Edits to a minibinder against a Lactobacillaceae HTH lysR-type domain-containing protein

The target, an HTH lysR-type domain-containing protein from Lactobacillaceae, has the sequence: MDITQLQTFIRVSEYGSFTKAGEQSFISGTAVMKQINRLENELNLQLFVRTATGTKLTIEGQTFLPYAKQILNMLDTAIEETRKSSIIGQNIITVGTSILHPADPFMDIWKKITAQMSDFQIRIVQLQEDLQSQNREYATLGRSCDLIVGTFDNATLKQSFKALQLGQYDFGIAVRSDNPLAKLSEISFNDLKGQSLLSVPMGISNTNDQLRRIIAKDHPQIKVVETSGRYDMNTFNQAVEENIPLITVTPWKRIHPNLVSIPLKTDVHVPYGILTTKLPGSTVDKFMLQLNKILNK

The starting minibinder has the sequence: NAIEEIPDEPMRLLEKFSEALREKLEEIKRRRRHDDDDDDDDDAAREMKNFARRELSKLFRAFRRAMRRLRRRRR

Structure prediction before any mutation:
């Protein structure tokens, strides 16, 4: 059994081809197939099926894929933390930052408590922004950063990640800068009467679902238009191009040069906090435990 | 669907694997505090890799058993 087998499994699942996976890792398609056969024999499972259109995951392969990813993250973290154990006295925690996962709300808290956690240093790292996507930024946890700051009000996210709540975000409405709504200091649902409102689908955010139920019950003149999924740059482009108000959260600043964000008047708030992988390694675990002790005492 | 879920039984297997890695890391850290030799970084990483390989074999055997139960429920 070998770590390489897991890496190759993930590559084949991504590229749909033994040959393409081999090209990405500089080995032959035959070598890829041999590694996959060994993994399948080890698990006593068939992970792929060959079809006329290429190589696809079986149901068992789809079930195993998230485990393979988490196992690799745990291995990479353990090896990297072992290497860092020779670095003199440093407990460096990397915090990923992006427009959709801004570090500022955490860094504002960190400033107030740094003296109580003097064994730790925070290093902010810029998340890769080529596709600005919530889903892709979650995938950076345990790879390019130790933690991100984000919302976590969905049961699936809580099952996928460890979270420590820091507080709550307010909702906002992003509108084009030339939209008459942009002149308001606060937007109510009554201000949106007769308009479309761009929102994530039901089931992605519990607090967004609560807003949508309030709209359906108390403000039926608002036509909710769904995004394709969690927020990404295509979402922001749609809001601009169609001139449709977009539900946001207040810490998201400058999500698009042609959008401005105005606070939404509502009693609904979305919990936010620090997200890590489920098993982030001993340094991050110690950090999260000590931080939790400080913030919840 | 884009959201991946991990069933409870295999998640407990991952937790056990992570705990074993964490315990090994603390063992390595205790030994290195007594021996402040920078040349040991590659040896320590290799030691962790070898330990992790052994633990991964245990995890795969346990995962195989868990997947047999899942397959029977889908019959």
């Amino acid at each position: 059994m070998d770590i390489t087998q897991l890496q190759t499994f993930i590559r084949v699942s991504e590229y749909g081809s033994f040959t393409k996976a081999g090209e990405q890792s500089f080995i032959s398609g035959t070598a890829v197939m041999k590694q996959i056969n060994r993994l399948e024999n080890e698990l006593n499972l068939q992970l792929f099926v060959r079809t006329a259109t290429g190589t696809k995951l079986t149901i068992e392969g789809q079930t195993f894929l998230p485990y393979a990813k988490q196992i690799l993250n745990m291995l990479d973290t353990a090896i990297e933390e072992t290497r860092k154990s020779s670095i003199i006295g440093q407990n460096i925690i990397t915090v990923g930052t992006s427009i959709l996962h801004p570090a500022d709300p955490f860094m504002d808290i960190w400033k107030k408590i740094t003296a109580q956690m003097s064994d730790f240093q925070i290093r902010i790292v810029q998340l890769q922004e080529d596709l600005q996507s919530q889903n892709r930024e979650y995938a950076t946890l345990g790879r390019s950063c130790d933690l991100i700051v984000g919302t976590f009000d969905n049961a699936t996210l809580k099952q996928s990640f460890k979270a420590l709540q820091l507080g709550q975000y307010d909702f906002g409405i992003a509108v084009r800068s030339d939209n008459p709504l942009a002149k308001l200091s606060e937007i109510s649902f009554n201000d949106l009467k007769g308009q479309s409102l761009l929102s994530v689908p039901m089931g992605i955010s519990n607090t967004n679902d609560q807003l949508r139920r309030i709209i359906a019950k108390d403000h039926p003149q608002i036509k909710v238009v769904e995004t394709s999924g969690r927020y990404d740059m295509n979402t922001f482009n749609q809001a601009v191009e169609e001139n449709i108000p977009l539900i946001t959260v207040t810490p998201w600043k400058r999500i698009h040069p042609n959008l401005v964000s105005i606070p939404l008047k509502t009693d609904v708030h979305v919990p936010y906090g620090i997200l890590t992988t489920k098993l982030p390694g001993s340094t991050v675990d110690k950090f999260m435990l000590q931080l939790n002790k400080i913030l919840n005492k | 669907n884009a959201i991946e879920e991990i069933p409870d039984e295999p998640m407990r297997l991952l937790e056990k694997f992570s705990e074993a890695l964490r315990e090994k890391l603390e063992e390595i850290k205790r030994r290195r505090r007594h021996d402040d030799d920078d040349d040991d970084d590659d040896d320590a990483a290799r030691e962790m890799k070898n330990f992790a390989r052994r633990e991964l074999s245990k995890l795969f055997r346990a995962f195989r058993r868990a997947m047999r139960r899942l397959r029977r429920r889908r019959r």

All structures and binding outcomes described here are computational predictions, and none has been measured.

(1) The first variant is p.Lys29Arg + p.Ala45Val. In the binder, Lys29 on helix 1 rests against target Ser85, and Ala45 on helix 2 against target Arg83. Next to the starting design, the variant is predicted to bind better, and it becomes the baseline. Both residues keep their partners, so the contacts do not explain the gain, although valine may cover more of the hydrocarbon stem of target Arg83.

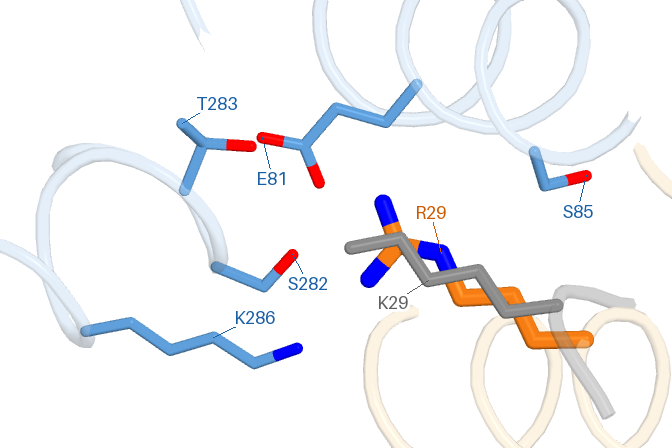
The p.Lys29Arg edit, old side chain gray and new orange, with target Glu81, Ser85 and Ser282 in blue. Only one of the repeated predictions is pictured each time, with dashes for its possible hydrogen bonds; a bond that most other predictions lack is treated as absent in the text.

(2) In p.Pro10Val + p.Ser18Gln, the outgoing proline touches target Tyr67 and the serine target Met74. The modelled grip neither tightens nor loosens, and the baseline stays. Valine keeps the tyrosine contact, while the longer glutamine adds a hydrogen bond to the backbone of target Leu279. Binder Leu14 loses target Gln70, which may offset that addition.

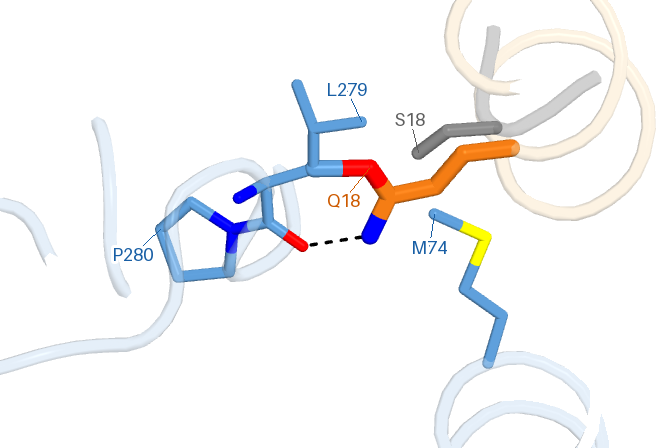
The p.Ser18Gln edit beside target Met74, Leu279 and Pro280.

(3) The variant p.Leu14Gln + p.Glu26Gln + p.Ala52Glu + p.Arg53His replaces a leucine seated among target Tyr67, Gln70, Ile71 and Met74. Binder Glu26 has no steady partner, while Ala52 grazes target Leu75 and Arg53 grazes target Met1 and Asp2. The target is expected to find this a far looser partner, and it is discarded. No reliable pose emerges; polar groups beside a hydrophobic surface are a plausible cause.

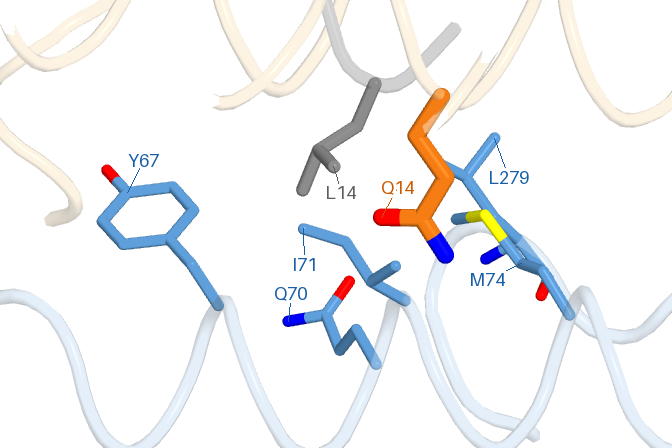
The p.Leu14Gln edit, laid onto the earlier pose, among target Tyr67, Gln70, Ile71 and Met74.

(4) In p.Glu5Asn + p.Ile28Leu, the glutamate has no stable contact and the isoleucine lies on target Thr82. These helix 1 edits leave predicted binding about as it is and are not kept. The asparagine stays unengaged and the leucine only brushes Thr82, but binder Val45 now reaches that threonine, perhaps compensating.

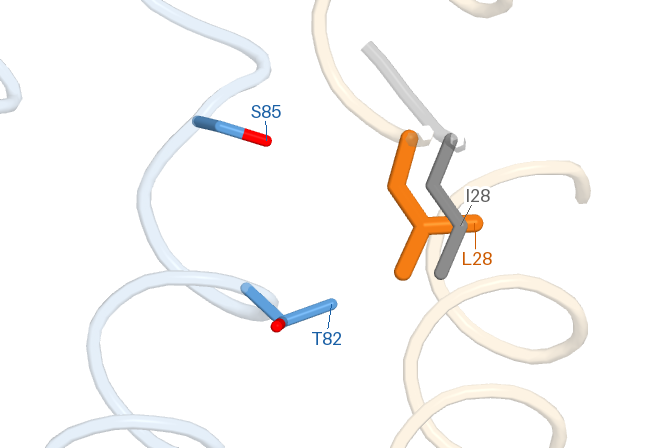
The p.Ile28Leu edit near target Thr82 and Ser85.

(5) In p.Asp41Val + p.Phe60Met, the original aspartate hydrogen-bonds to target Ser86, and the phenylalanine sits among target Met1, Leu6, Leu39, Glu42, Leu43 and Phe64. Predicted affinity is improved, and both edits enter the baseline. Valine meets target Arg83, methionine touches target Met1 and Phe64, and binder Met67 gains target Thr63. A flexible chain may fit this pocket more easily than a ring, though the valine could equally be responsible.

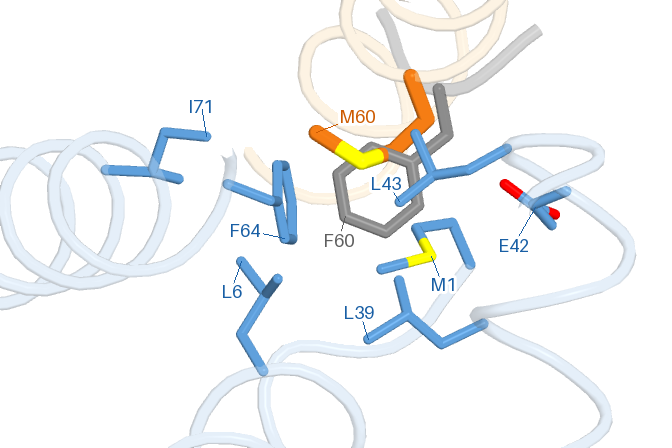
The p.Phe60Met edit among target Met1, Leu6, Leu43 and Phe64.

(6) The variant p.Ile6Leu + p.Arg32Met changes an isoleucine now without steady contacts and an arginine that skims target Ser85. It is expected to bind on par with the baseline, which stands. Methionine settles against Ser85 and binder Arg22 hydrogen-bonds to the backbone of target Pro280, but these additions apparently matter little.

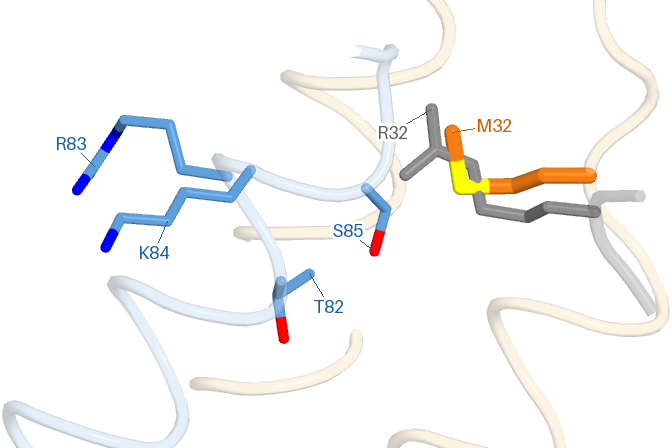
The p.Arg32Met edit alongside target Thr82, Arg83, Lys84 and Ser85.

(7) In p.Asn1Arg + p.Phe17Ile, the asparagine is unengaged, whereas the phenylalanine spans target Ile71, Met74 and Leu75. Compared with the baseline, the variant is predicted to bind far worse and is dropped. The arginine finds no partner, isoleucine reaches only Met74, and binder Leu14 loses target Ile71. The shorter, branched side chain probably cannot cover the patch as the ring does.

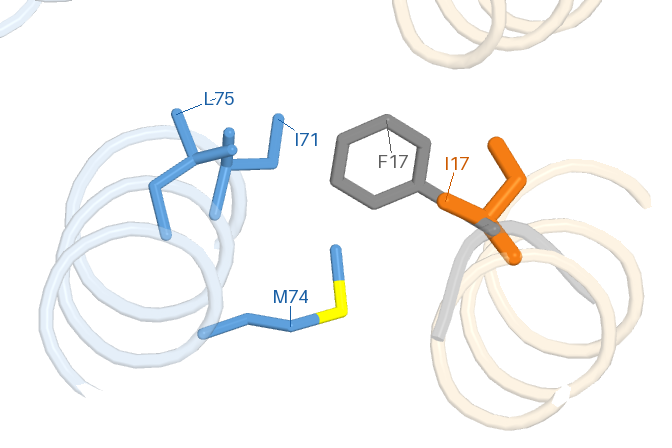
The p.Phe17Ile edit facing target Ile71, Met74 and Leu75.

(8) The variant p.Val41Met + p.Leu56Ala alters a valine on target Arg83 and a leucine against target Met1 and Leu6. Its computed grip loosens, so the baseline remains. Both new residues make only glancing contact, and the pose shifts. Alanine probably leaves hydrophobic space unfilled, although its effect cannot be separated from that of methionine.

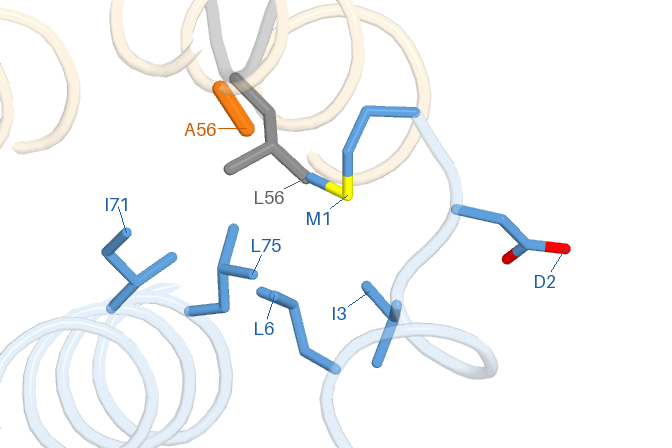
The p.Leu56Ala edit near target Met1, Leu6 and Ile71.

(9) In p.Arg22Asn + p.Leu56Ile, the outgoing arginine forms a salt bridge with target Asp285, and the leucine again touches target Met1 and Leu6. The target is predicted to find this an essentially unchanged partner, and neither edit is retained. Asparagine hydrogen-bonds to the backbone of target Pro280, and isoleucine meets target Ile71. The salt bridge seems replaceable, and hydrophobic bulk may suffice at binder position 56.

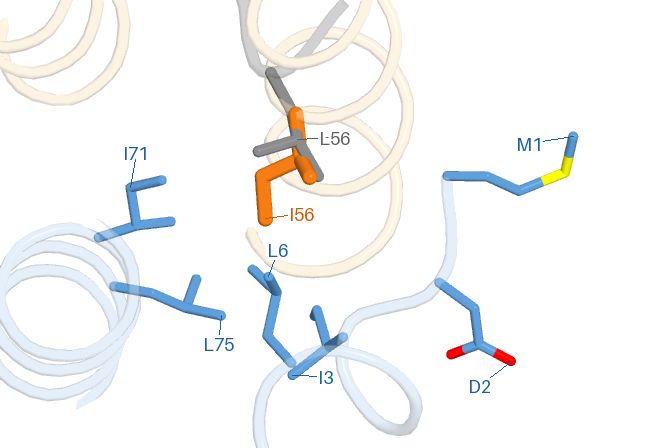
The p.Leu56Ile edit with target Met1, Leu6 and Ile71.

(10) The variant p.Leu14Gln + p.Phe63Ala exchanges a leucine on target Tyr67, Gln70 and Ile71 and a phenylalanine on target Phe64 and Tyr67. These edits, one per helix, greatly weaken predicted binding and are rejected. In a shifted pose, glutamine touches target Gln70 and Met74, and alanine has no steady contact. Stripping nonpolar cover from target Tyr67 is the likely cost.

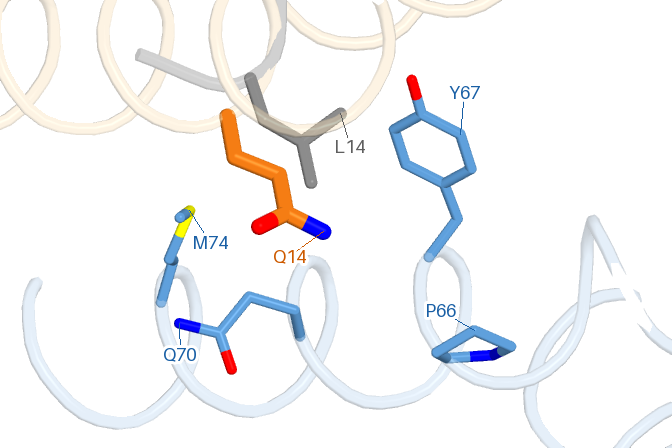
The p.Leu14Gln edit near target Tyr67, Gln70 and Met74, with the old binder laid onto the new pose.

(11) In p.Ile3Leu + p.Pro10Asn + p.Phe17Pro + p.Arg53Leu, the isoleucine is unengaged, the proline touches target Tyr67, the phenylalanine covers target Ile71, Met74 and Leu75, and the arginine grazes target Met1. Computed affinity is compromised, and the baseline holds. The pose moves: binder Leu3 reaches target Tyr138 and Phe161, Asn10 keeps target Tyr67, and Leu53 meets target Asp2. Binder Pro17 scarcely reaches target Met74, probably sacrificing packing while also straining helix 1.

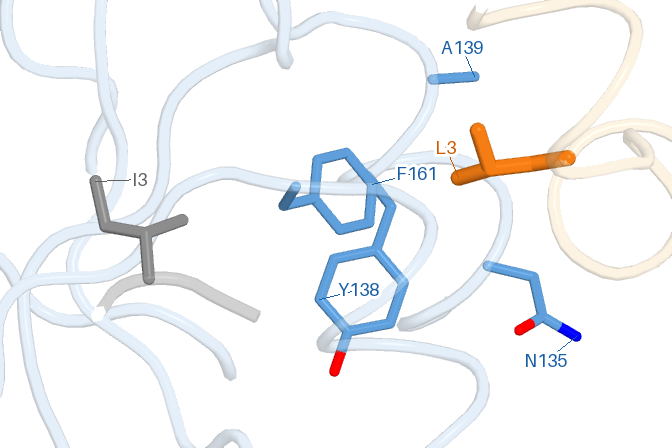
The p.Ile3Leu edit near target Tyr138 and Phe161, with the old binder laid onto the new pose.

(12) The variant p.Glu4Lys + p.Arg29Ile replaces a glutamate salt-bridged to target Lys158 and an arginine now brushing target Glu81. Its expected binding roughly matches the baseline, which is kept. Lysine has no partner, and isoleucine lies on target Ser85 and Gly89. As the pose shifts, binder Arg22 gains salt bridges to target Glu81 and Asp146, possibly balancing lost contacts.

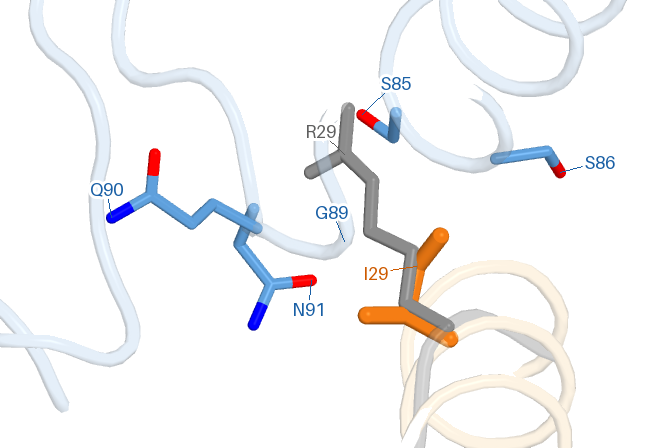
The p.Arg29Ile edit near target Ser85 and Gly89, with the old binder laid onto the new pose.

(13) In p.Pro7Ala + p.Arg53Met, the proline lacks a steady contact and the arginine skims target Met1. Next to the baseline, the variant is predicted to bind about equally well and is not adopted. Alanine remains unengaged, while methionine reaches target Ile3 and Leu75, extra packing that appears to add little.

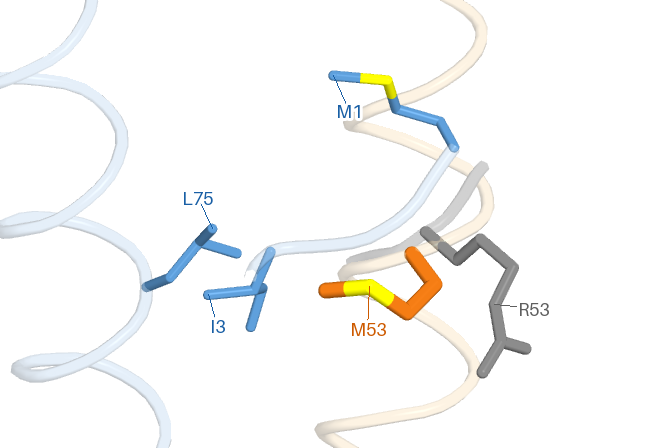
The p.Arg53Met edit beside target Met1, Ile3 and Leu75.

(14) In p.Asn1His + p.Glu5Tyr + p.Leu14Trp + p.Leu21Trp, the asparagine is free and the glutamate grazes target Lys158. Binder Leu14 rests on target Tyr67, Gln70 and Ile71, and binder Leu21 on target Met74 and Ala78. The modelled grip loosens sharply, and the edits are discarded. The binder cannot be placed with confidence, perhaps because the tryptophans are too bulky for closely packed helices.

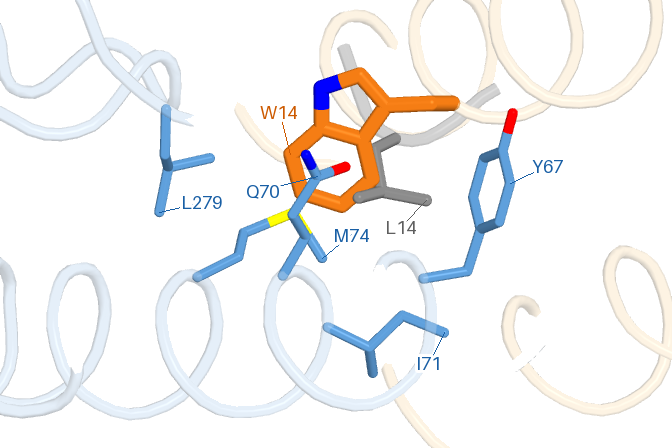
The p.Leu14Trp edit among target Tyr67, Gln70, Ile71 and Met74.

(15) The variant p.Leu14Ile + p.Phe17His + p.Arg29Lys + p.Met48Gln changes the leucine and phenylalanine flanking target Ile71, the arginine near target Glu81, and a methionine on target Ala78 and Thr82. The target is expected to find it a looser partner, so it is set aside. Isoleucine retains Ile71 and lysine brushes target Ser85, but histidine only grazes target Met74 and glutamine loses Ala78. Reduced hydrophobic coverage is the likely reason.

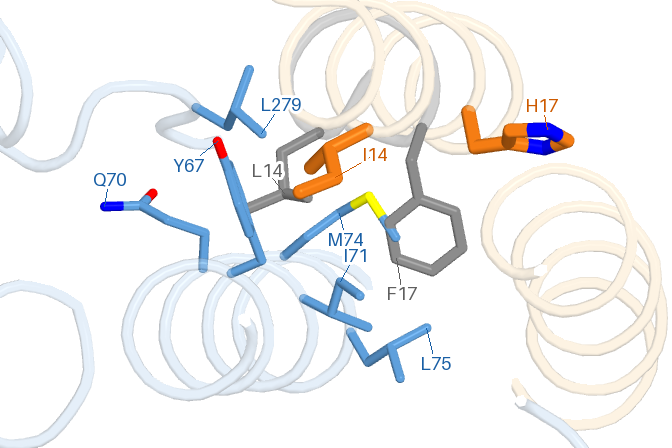
The p.Leu14Ile + p.Phe17His edits facing target Tyr67, Ile71, Met74 and Leu75.

(16) In p.Arg32Lys + p.Arg74Gln, the arginines lightly touch target Ser85 and Thr63, respectively. These peripheral edits leave computed binding much as it is and are not carried forward. Lysine skims target Ser86 and glutamine target Ile59 and Thr63, contacts probably too faint to matter.

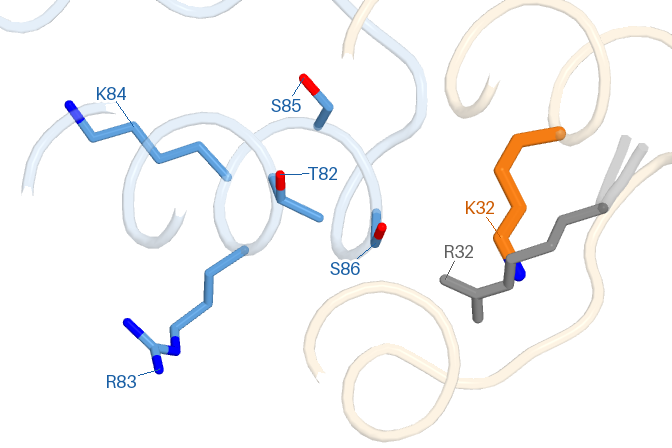
The p.Arg32Lys edit alongside target Thr82, Ser85 and Ser86.

(17) In p.Pro7His + p.Asp8Arg + p.Ser18Gln + p.Met67Phe, the proline is unengaged, the aspartate hydrogen-bonds to target Tyr67, the serine touches target Met74, and the methionine lies on target Leu45, Thr63 and Phe64. The variant is expected to bind more strongly than the baseline and replaces it. Histidine packs against target Tyr67 and takes over the hydrogen bond, while arginine is free. Glutamine bonds to the backbone of target Leu279 and Pro280, and phenylalanine meets target Leu45, Phe64 and Tyr67. Since p.Ser18Gln brings no gain in variant 2, aromatic packing is a plausible explanation, but no edit is isolated.

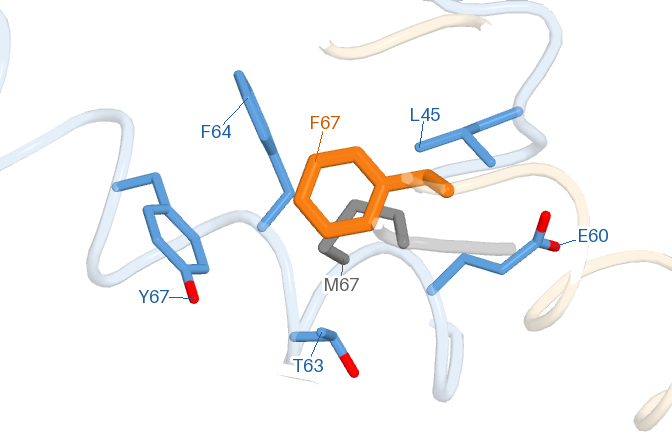
The p.Met67Phe edit among target Leu45, Phe64 and Tyr67.

Variant 17, which carries the edits of variants 1 and 5, is the best design and is predicted to bind far better than the start. Its sequence is: NAIEEIHREPMRLLEKFQEALREKLEEIRRRRRHDDDDDDVDDAVREMKNFARRELSKLMRAFRRAFRRLRRRRR

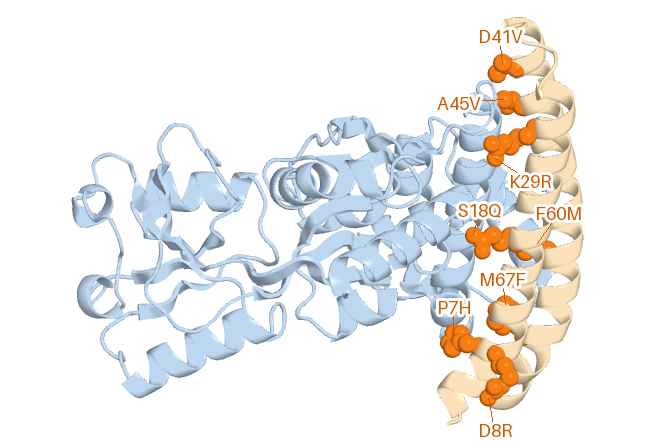
The final complex, target pale blue and binder pale orange, with side chains that differ from the start as orange spheres.

The predictions favor a binder that covers the target's hydrophobic helical face from Phe64 to Ala78. On binder helix 1, this means phenylalanine at position 17 and leucine-sized side chains at 14 and 21. On helix 2, it means methionine at 48 and 60, leucine or isoleucine at 56, and aromatic rings at 63 and 67, which join binder His7 around target Tyr67. Valines at binder positions 41 and 45 appear to suit target Arg83. Because the edits come in groups, each preference is an inference.

Binder positions 22, 28, 29 and 32 tolerate some variety, and extra contacts alone do not ensure better predicted binding. The predictions disfavor replacing binder Phe17, placing glutamine or tryptophan in the hydrophobic contact surface, and trimming binder Leu56 or Phe63 to alanine.